# Mutations in a minibinder against a bacterial DUF4240 domain-containing protein

Target, a bacterial DUF4240 domain-containing protein: MNEKEFWTIIENAGSPDSIDPDEQCEAIAESLSSKSKEELIKFHNIHRVILNQAYTWDLIKACYIILHYVSDDVFEDFRNWIILNGQERFERTLENPDYLASFINVNDPVEEINGEPLLYVCEEAYEGEVEELEEHYEYPTEPDVENHWPPASVLKEKYPNLFTKYWDDTLEYEGGS

Starting binder: MSLRVQAEKMKPRLERTEAKYQRLKEEAKTDPKAAKRLKFQKHRYYKFKRDYLSFLRELEAAQ

Co-folded model of the target and the binder:
Amino acid sequence: MNEKEFWTIIENAGSPDSIDPDEQCEAIAESLSSKSKEELIKFHNIHRVILNQAYTWDLIKACYIILHYVSDDVFEDFRNWIILNGQERFERTLENPDYLASFINVNDPVEEINGEPLLYVCEEAYEGEVEELEEHYEYPTEPDVENHWPPASVLKEKYPNLFTKYWDDTLEYEGGS
Amino acid sequence: MSLRVQAEKMKPRLERTEAKYQRLKEEAKTDPKAAKRLKFQKHRYYKFKRDYLSFLRELEAAQ
């Protein structure tokens, strides 16, 4: 199990364009059911590394524009949803989070932008006791990020397509004041 | 940000999350493959409900 195999497993299961994230995660768990305990542990640890790569201030701001509030759990679910979209979309989103506007369907409920079940696919696949996996799991420390909120005009300039699609003028946004 | 405006955003999303949970309960009666999706949606609903109610208590305490 390496990062290339990680992405192959994700992408062979589909994408949010074609199936519900819950169904995609079921297919991922099915694909993992033939893997050894050691391969499942490596899949989990690679997953945590990839999640941390997306832990950026720029992506937190994009998440806020779409969802209108952000918490640690909301942002994790959001990042997992981006991972379900595959390596290319994940990497392009990290380079420019406004790219999300090209593949998020504005007509879909924003609470559906949630990939949380990806956290549990190894436990779903494993036939033994979950504690046998968990004792070997690695949880790298999340990066420190600067988190001062800019004025809304700056968000509009940086994320013009997300802002046009999702910004709500009734938000009492206080960034930059 | 206004706590009241945030609660107004959360409420309809919680309602849609609950509605999906109820639909999956009905589907699971005739589709055994729906049982795992029902489990995830049930967890998602009660987690979001807990967070929403916790947020409302925080809003009340700020008054």
């Amino acid at each position: 199990m390496n990062e290339k195999e990680f992405w192959t497993i994700i992408e062979n299961a589909g994408s949010p364009d074609s199936i519900d994230p819950d169904e995609q995660c079921e297919a991922i768990a099915e694909s993992l059911s033939s893997k050894s305990k050691e391969e499942l542990i490596k899949f989990h640890n690679i997953h945590r590394v990839i999640l941390n790569q997306a832990y950026t201030w720029d992506l937190i701001k994009a998440c806020y524009i779409i969802l209108h509030y952000v918490s640690d759990d909301v942002f994790e679910d959001f990042r997992n949803w981006i991972i379900l979209n595959g390596q290319e979309r994940f990497e392009r989103t990290l380079e420019n989070p406004d790219y999300l506007a090209s593949f998020i369907n504005v007509n879909d409920p924003v609470e559906e932008i949630n990939g949380e079940p990806l956290l549990y696919v190894c436990e779903e696949a494993y036939e033994g006791e979950v504690e046998e996996l968990e004792e070997h799991y690695e949880y790298p420390t999340e990066p420190d990020v600067e988190n001062h909120w800019p004025p809304a005009s700056v968000l509009k300039e940086k994320y013009p397509n997300l802002f046009t699609k999702y910004w709500d003028d009734t938000l009492e946004y206080e960034g930059g004041s | 940000m206004s706590l009241r405006v945030q609660a107004e955003k959360m409420k309809p999303r919680l309602e849609r999350t609950e509605a999906k949970y109820q639909r999956l309960k009905e589907e699971a009666k005739t589709d055994p493959k729906a049982a795992k999706r029902l489990k995830f949606q049930k967890h998602r609903y009660y987690k979001f409900k807990r967070d929403y109610l916790s947020f409302l208590r925080e809003l009340e305490a700020a008054q």

All structures and effects on binding described here are a model's predictions, and none was measured.

## Step 1: T17I

T17, in the binder's first helix, only grazed target E111. With isoleucine there, the variant ranked better and became the working design. I17 packed against E111, probably because its larger nonpolar side chain reached the carbon stem of the glutamate.

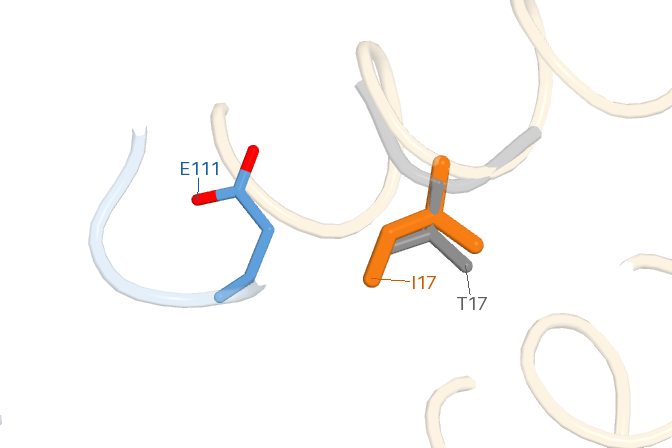
T17I beside target E111, with the old side chain in gray, the new one in orange and target residues in blue. The close-ups each come from a single predicted structure, whose polar contacts are dashed; some don't hold up in repeat predictions, and the text doesn't count them.

## Step 2: Q6W+R13L+R37K

In the first helix, Q6 lay against target Y69, while R13 hydrogen-bonded to the backbone of target L67 and touched V110 and E111. R37, in the second helix, formed a salt bridge with target E23.

The combination came out far behind in the prediction and was dropped. W6 contacted target Y64, Y69, V70 and W149, L13 met Y69 and V110, and K37 paired with D20. The binder shifted, however, and lost its links to target D168 and L171. The bulky tryptophan may have displaced it, though no mutation was tested separately.

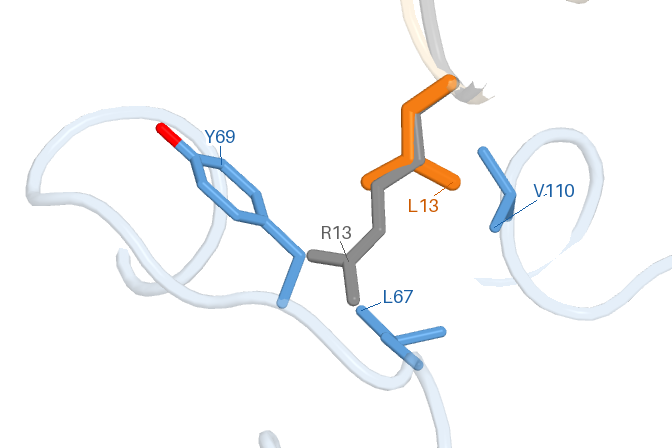
R13L with target L67, Y69 and V110, the old binder superimposed on the new pose.

## Step 3: M1P+R13L+F40R

M1, in the N-terminal loop, touched target Y64, and R13 still reached L67, V110 and E111. F40, in the second helix, rested on target D22 and P117.

This set was predicted to boost binding, and all three mutations entered the working design. P1 nestled against target Y64, W149 and Y173, and L13 against Y69. R40 formed salt bridges with target D22, E26 and E124 while lying along P117 and Y120. A cation plausibly suited that acidic patch better than a phenyl ring, but the gain belonged to the set as a whole.

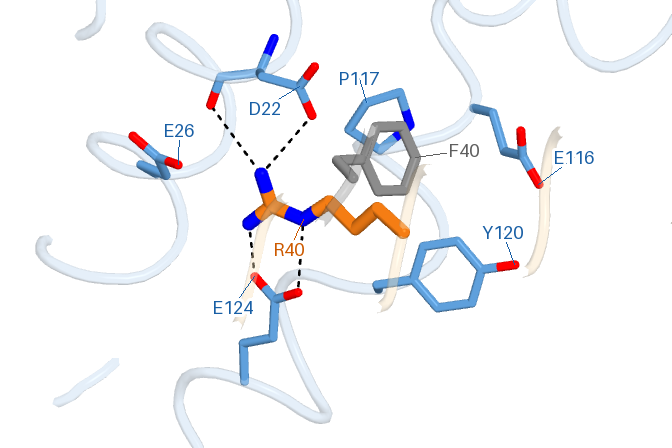
F40R among target D22, E26, E116, P117, Y120 and E124.

## Step 4: R16Q

R16, in the first helix, lay against target E111 and formed a salt bridge with it. Glutamine ranked far worse and was not kept. Q16 merely brushed target D108, and new bonds from binder R44 to target D77 and the V110 backbone apparently did not make up for losing contact with E111.

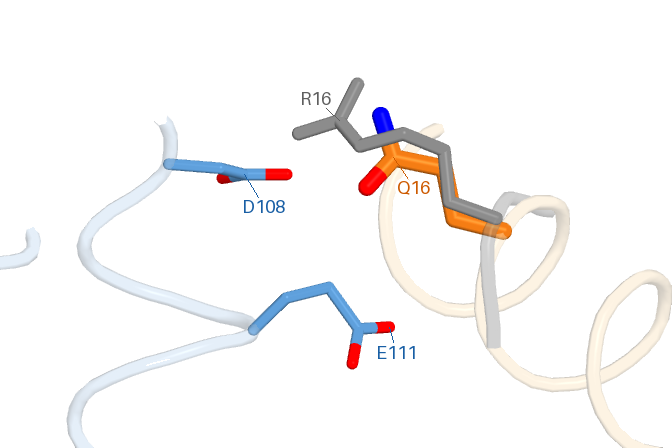
R16Q near target D108 and E111.

## Step 5: P1M+K9I+P32E

P1 sat against target Y64, W149 and Y173, and K9, in the first helix, against H68 and L171. P32, in the second helix, had no lasting contact.

The variant was predicted to diminish binding sharply and was set aside. I9 added target Y69 and E32 stayed clear, but M1 lost Y173. Binder S2 and R4 also lost contacts with target E174 and E172, respectively, so a loosened N-terminus was one possible cause.

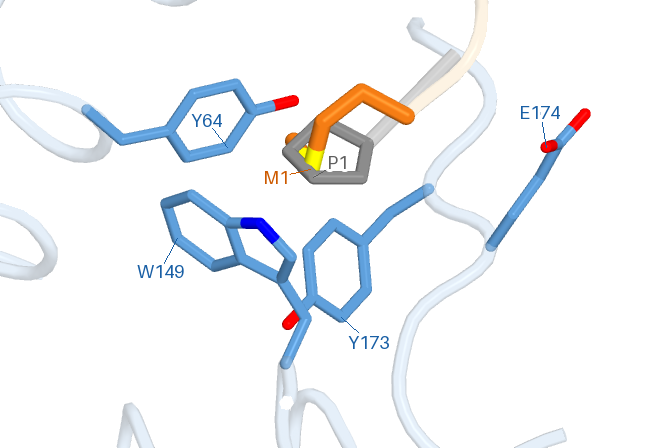
P1M with target Y64, W149, Y173 and E174.

## Step 6: R16Q+K49L

The loss of R16's bridge to target E111 was paired with a mutation at K49, a second-helix residue with no persistent contact. The pair ranked worse, leaving the working design unchanged. Q16 only skimmed target D108 and E111, and L49 stayed off the interface. Binder F48 moved from target Y69 to V74, and R50 lost its bridge to D73. Poor contact with E111 may again have mattered.

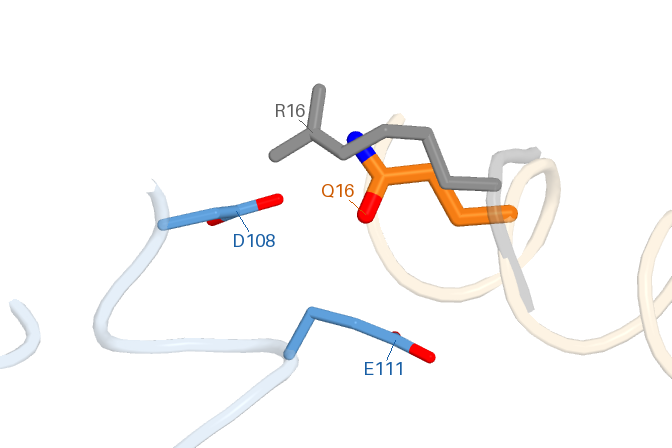
R16Q alongside target D108 and E111.

## Step 7: R37Q+D51E+F55W

All three sites lay in the second helix. R37 now paired with target E26, D51 hydrogen-bonded to S71 close to the like-charged D73, and F55 grazed V70 and S71.

The variant fell far behind in the prediction and was discarded. Q37 gave up the salt bridge, E51 kept both the hydrogen bond and the repulsion, and W55 hardly reached target V70. Binder R40 also lost target E26, so weaker charge pairing there was a plausible cost.

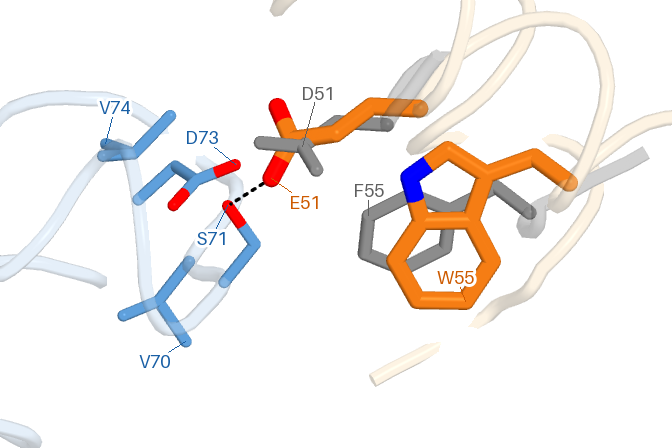
D51E+F55W near target V70, S71, D73 and V74.

## Step 8: M10K+K20I+F48Y

M10 in the first helix and F48 in the second both leaned on target Y69, while K20 only brushed D22. The triple mutant ranked far worse and was rejected. It adopted a different pose, with I20 on target V110 and E111, and Y48 on D73 and V74, hydrogen-bonded to D77. K10 scarcely touched Y69. Losing both nonpolar contacts with that ring may have unseated the binder.

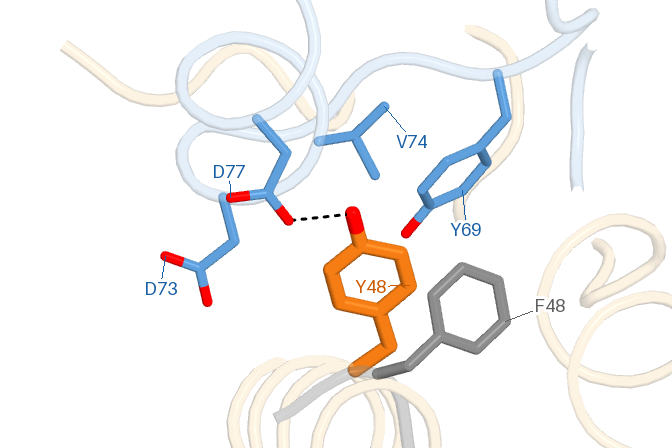
F48Y with target Y69, D73, V74 and D77.

## Step 9: R16Q+F48I

R16 still bridged to target E111, and F48 still lay on Y69. Replacing both came out ahead in the prediction, giving a new working design.

This time Q16 packed against target E111, while I48 lightly touched V74. Binder K9 gained target Y69, and R44 bonded to D77 and N114. Since R16Q alone had fared badly, F48I made the difference in this background. The smaller side chain perhaps let the helices settle differently, though its own sparse contacts did not explain the gain.

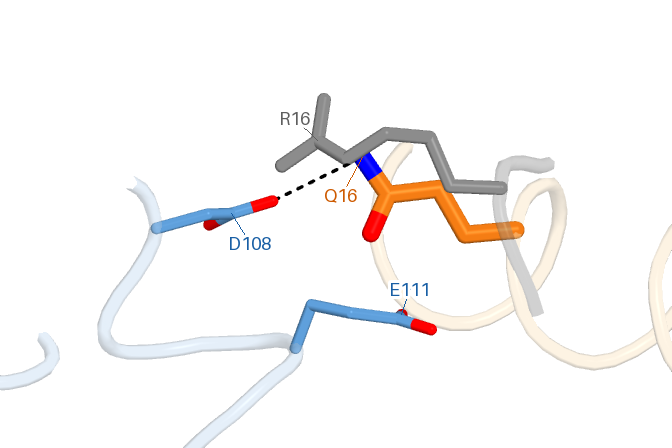
R16Q next to target D108 and E111.

## Step 10: P1M+Y21L

P1 contacted target Y64, W149 and Y173, whereas Y21, in the first helix, had no stable partner on the target. The variant ranked far worse and was dropped. The model could not place it reliably, so contacts offered no explanation. Either proline's fit or a role for Y21 in the binder's fold could have been at stake.

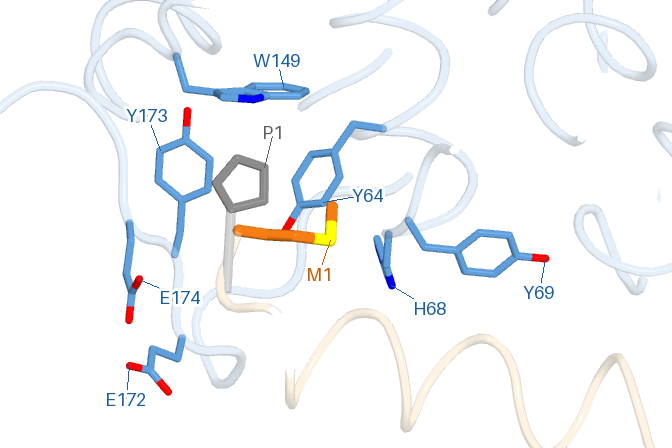
P1M near target Y64, W149 and Y173, the variant overlaid on the earlier design's pose.

## Step 11: S2A

S2, in the N-terminal loop, hydrogen-bonded to target E172 and touched E174. Alanine was predicted to diminish binding, so serine stayed. A2 still touched both glutamates, which pointed to the missing hydroxyl bond as the likely cost.

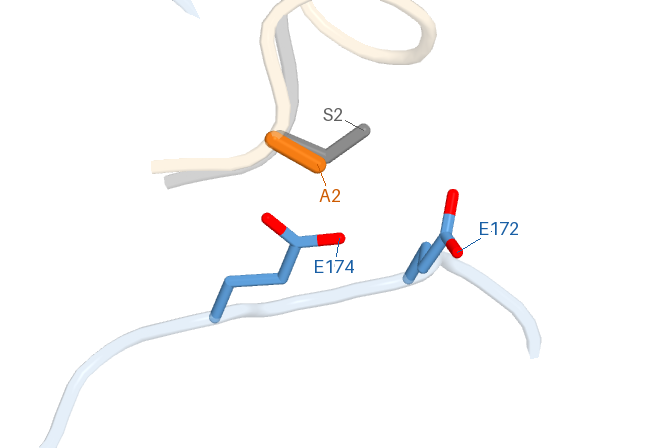
S2A beside target E172 and E174.

## Step 12: M10Q+R37Q

M10 rested on target Y69, and R37 touched D22 and paired with E26. The double mutant came out far behind in the prediction and was not adopted. Its binding pose was uncertain. It had given up both a nonpolar side chain and a positive charge, and their effects could not be separated.

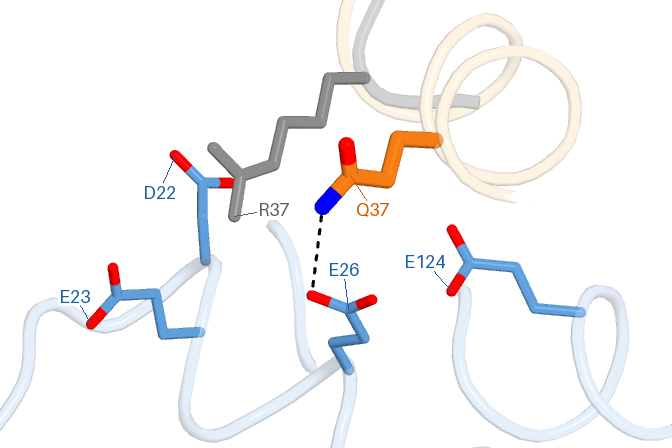
R37Q with target D22, E23, E26 and E124.

## Step 13: R40K

R40 bridged to target D22, E26 and E124 and lay along P117 and Y120. Lysine ranked about the same, and the working design kept arginine. K40 held only target Y120 and the E124 bridge, suggesting that a long, positive side chain mattered more than each individual bridge.

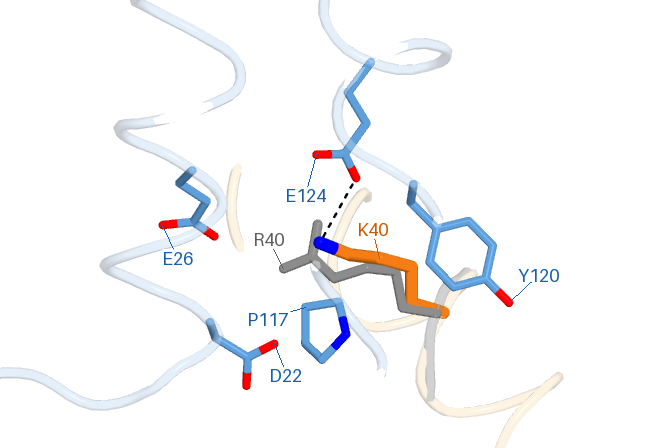
R40K among target D22, E26, P117, Y120 and E124.

## Step 14: V5Y

V5, early in the first helix, fitted against target L171 and E172. Tyrosine ranked worse and was not retained. Y5 contacted target H68 and L171 but left E172, while binder K9 traded L171 for a salt bridge with D168. The ring may have crowded its neighbor.

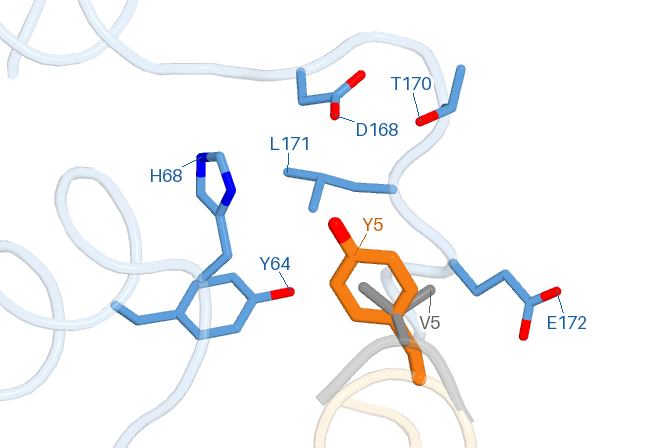
V5Y near target H68, D168, L171 and E172.

## Step 15: P1E+R37W+R44E

P1 met target Y64, W149 and Y173, and R37 paired with E26. R44, in the second helix, bridged to target D77 and E116 and hydrogen-bonded to N114.

The set was predicted to diminish binding greatly and was rejected. No dependable pose emerged. Removing two cations and adding two anions against so acidic a surface probably caused repulsion.

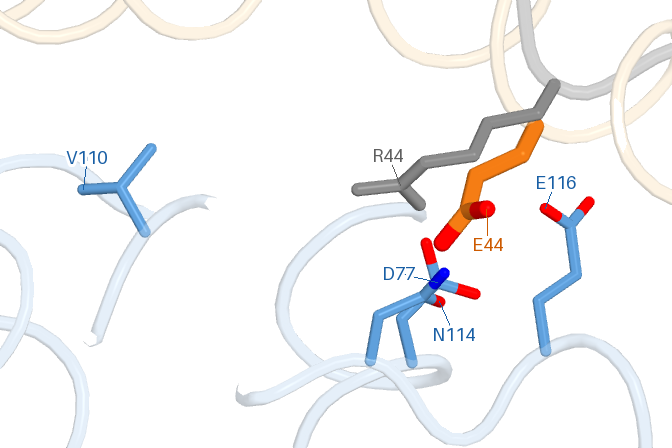
R44E with target D77, V110, N114 and E116, the variant overlaid on the earlier design's pose.

## Step 16: P1A+D51Y

P1 lay on the same aromatic cluster, and D51 hydrogen-bonded to target S71 beside D73. The pair ranked far worse and was discarded. With no trustworthy pose, the cause remained open: alanine offered the aromatic rings less surface, and tyrosine may have been too large beside S71.

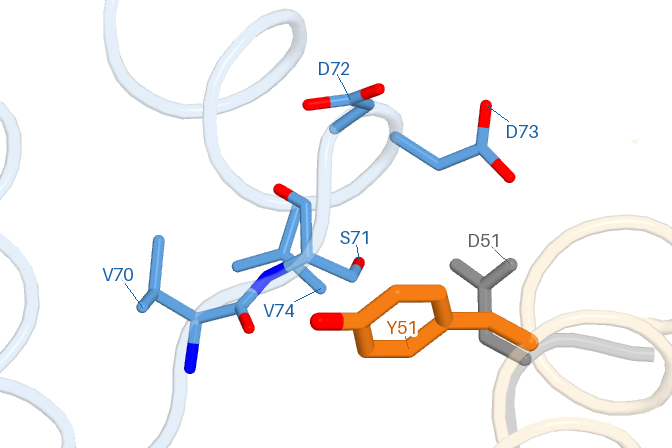
D51Y near target S71, D72 and D73, the variant overlaid on the earlier design's pose.

## The final design

The best design came from step 9 and carried M1P+R13L+R16Q+T17I+F40R+F48I. It ranked far better than the start, and its interface was predicted with confidence.

Final binder: PSLRVQAEKMKPLLEQIEAKYQRLKEEAKTDPKAAKRLKRQKHRYYKIKRDYLSFLRELEAAQ

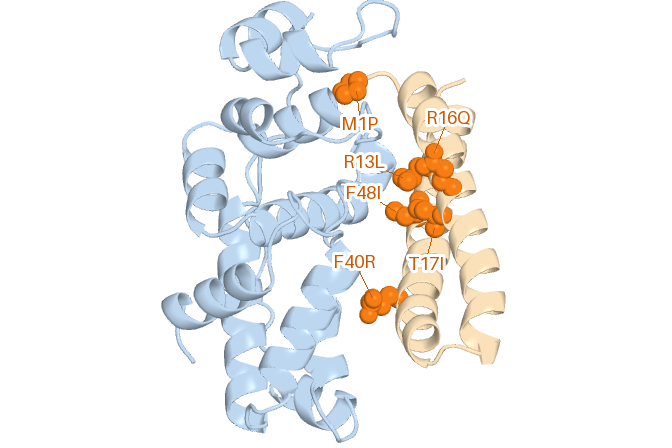
The final complex, with the target in pale blue, the binder in pale orange and side chains that differ from the start as orange spheres.

## What the target wants

The predictions favored positive charge along the binder's second helix: R37 at target E26, arginine or lysine at position 40 near E124, and R44 and K47 at D77 and E116. Binder H43 added hydrogen bonds to target E116 and Y120, and D51 one to S71.

Elsewhere they favored close packing: P1 against target Y64, W149 and Y173, a compact V5 against L171, and M10 and L13 on Y69. Binder S2 supplied a hydroxyl for target E172. Isoleucine helped at position 17, although its contact with target E111 later disappeared, and Q16 was favored only together with I48.

The changes to avoid, by these predictions, were tyrosine at position 5, alanine at 2 and R16Q alone. Every variant that replaced P1, M10 or R37, or reversed the charge of R44, also ranked far worse, but each carried other mutations, so those warnings were less certain.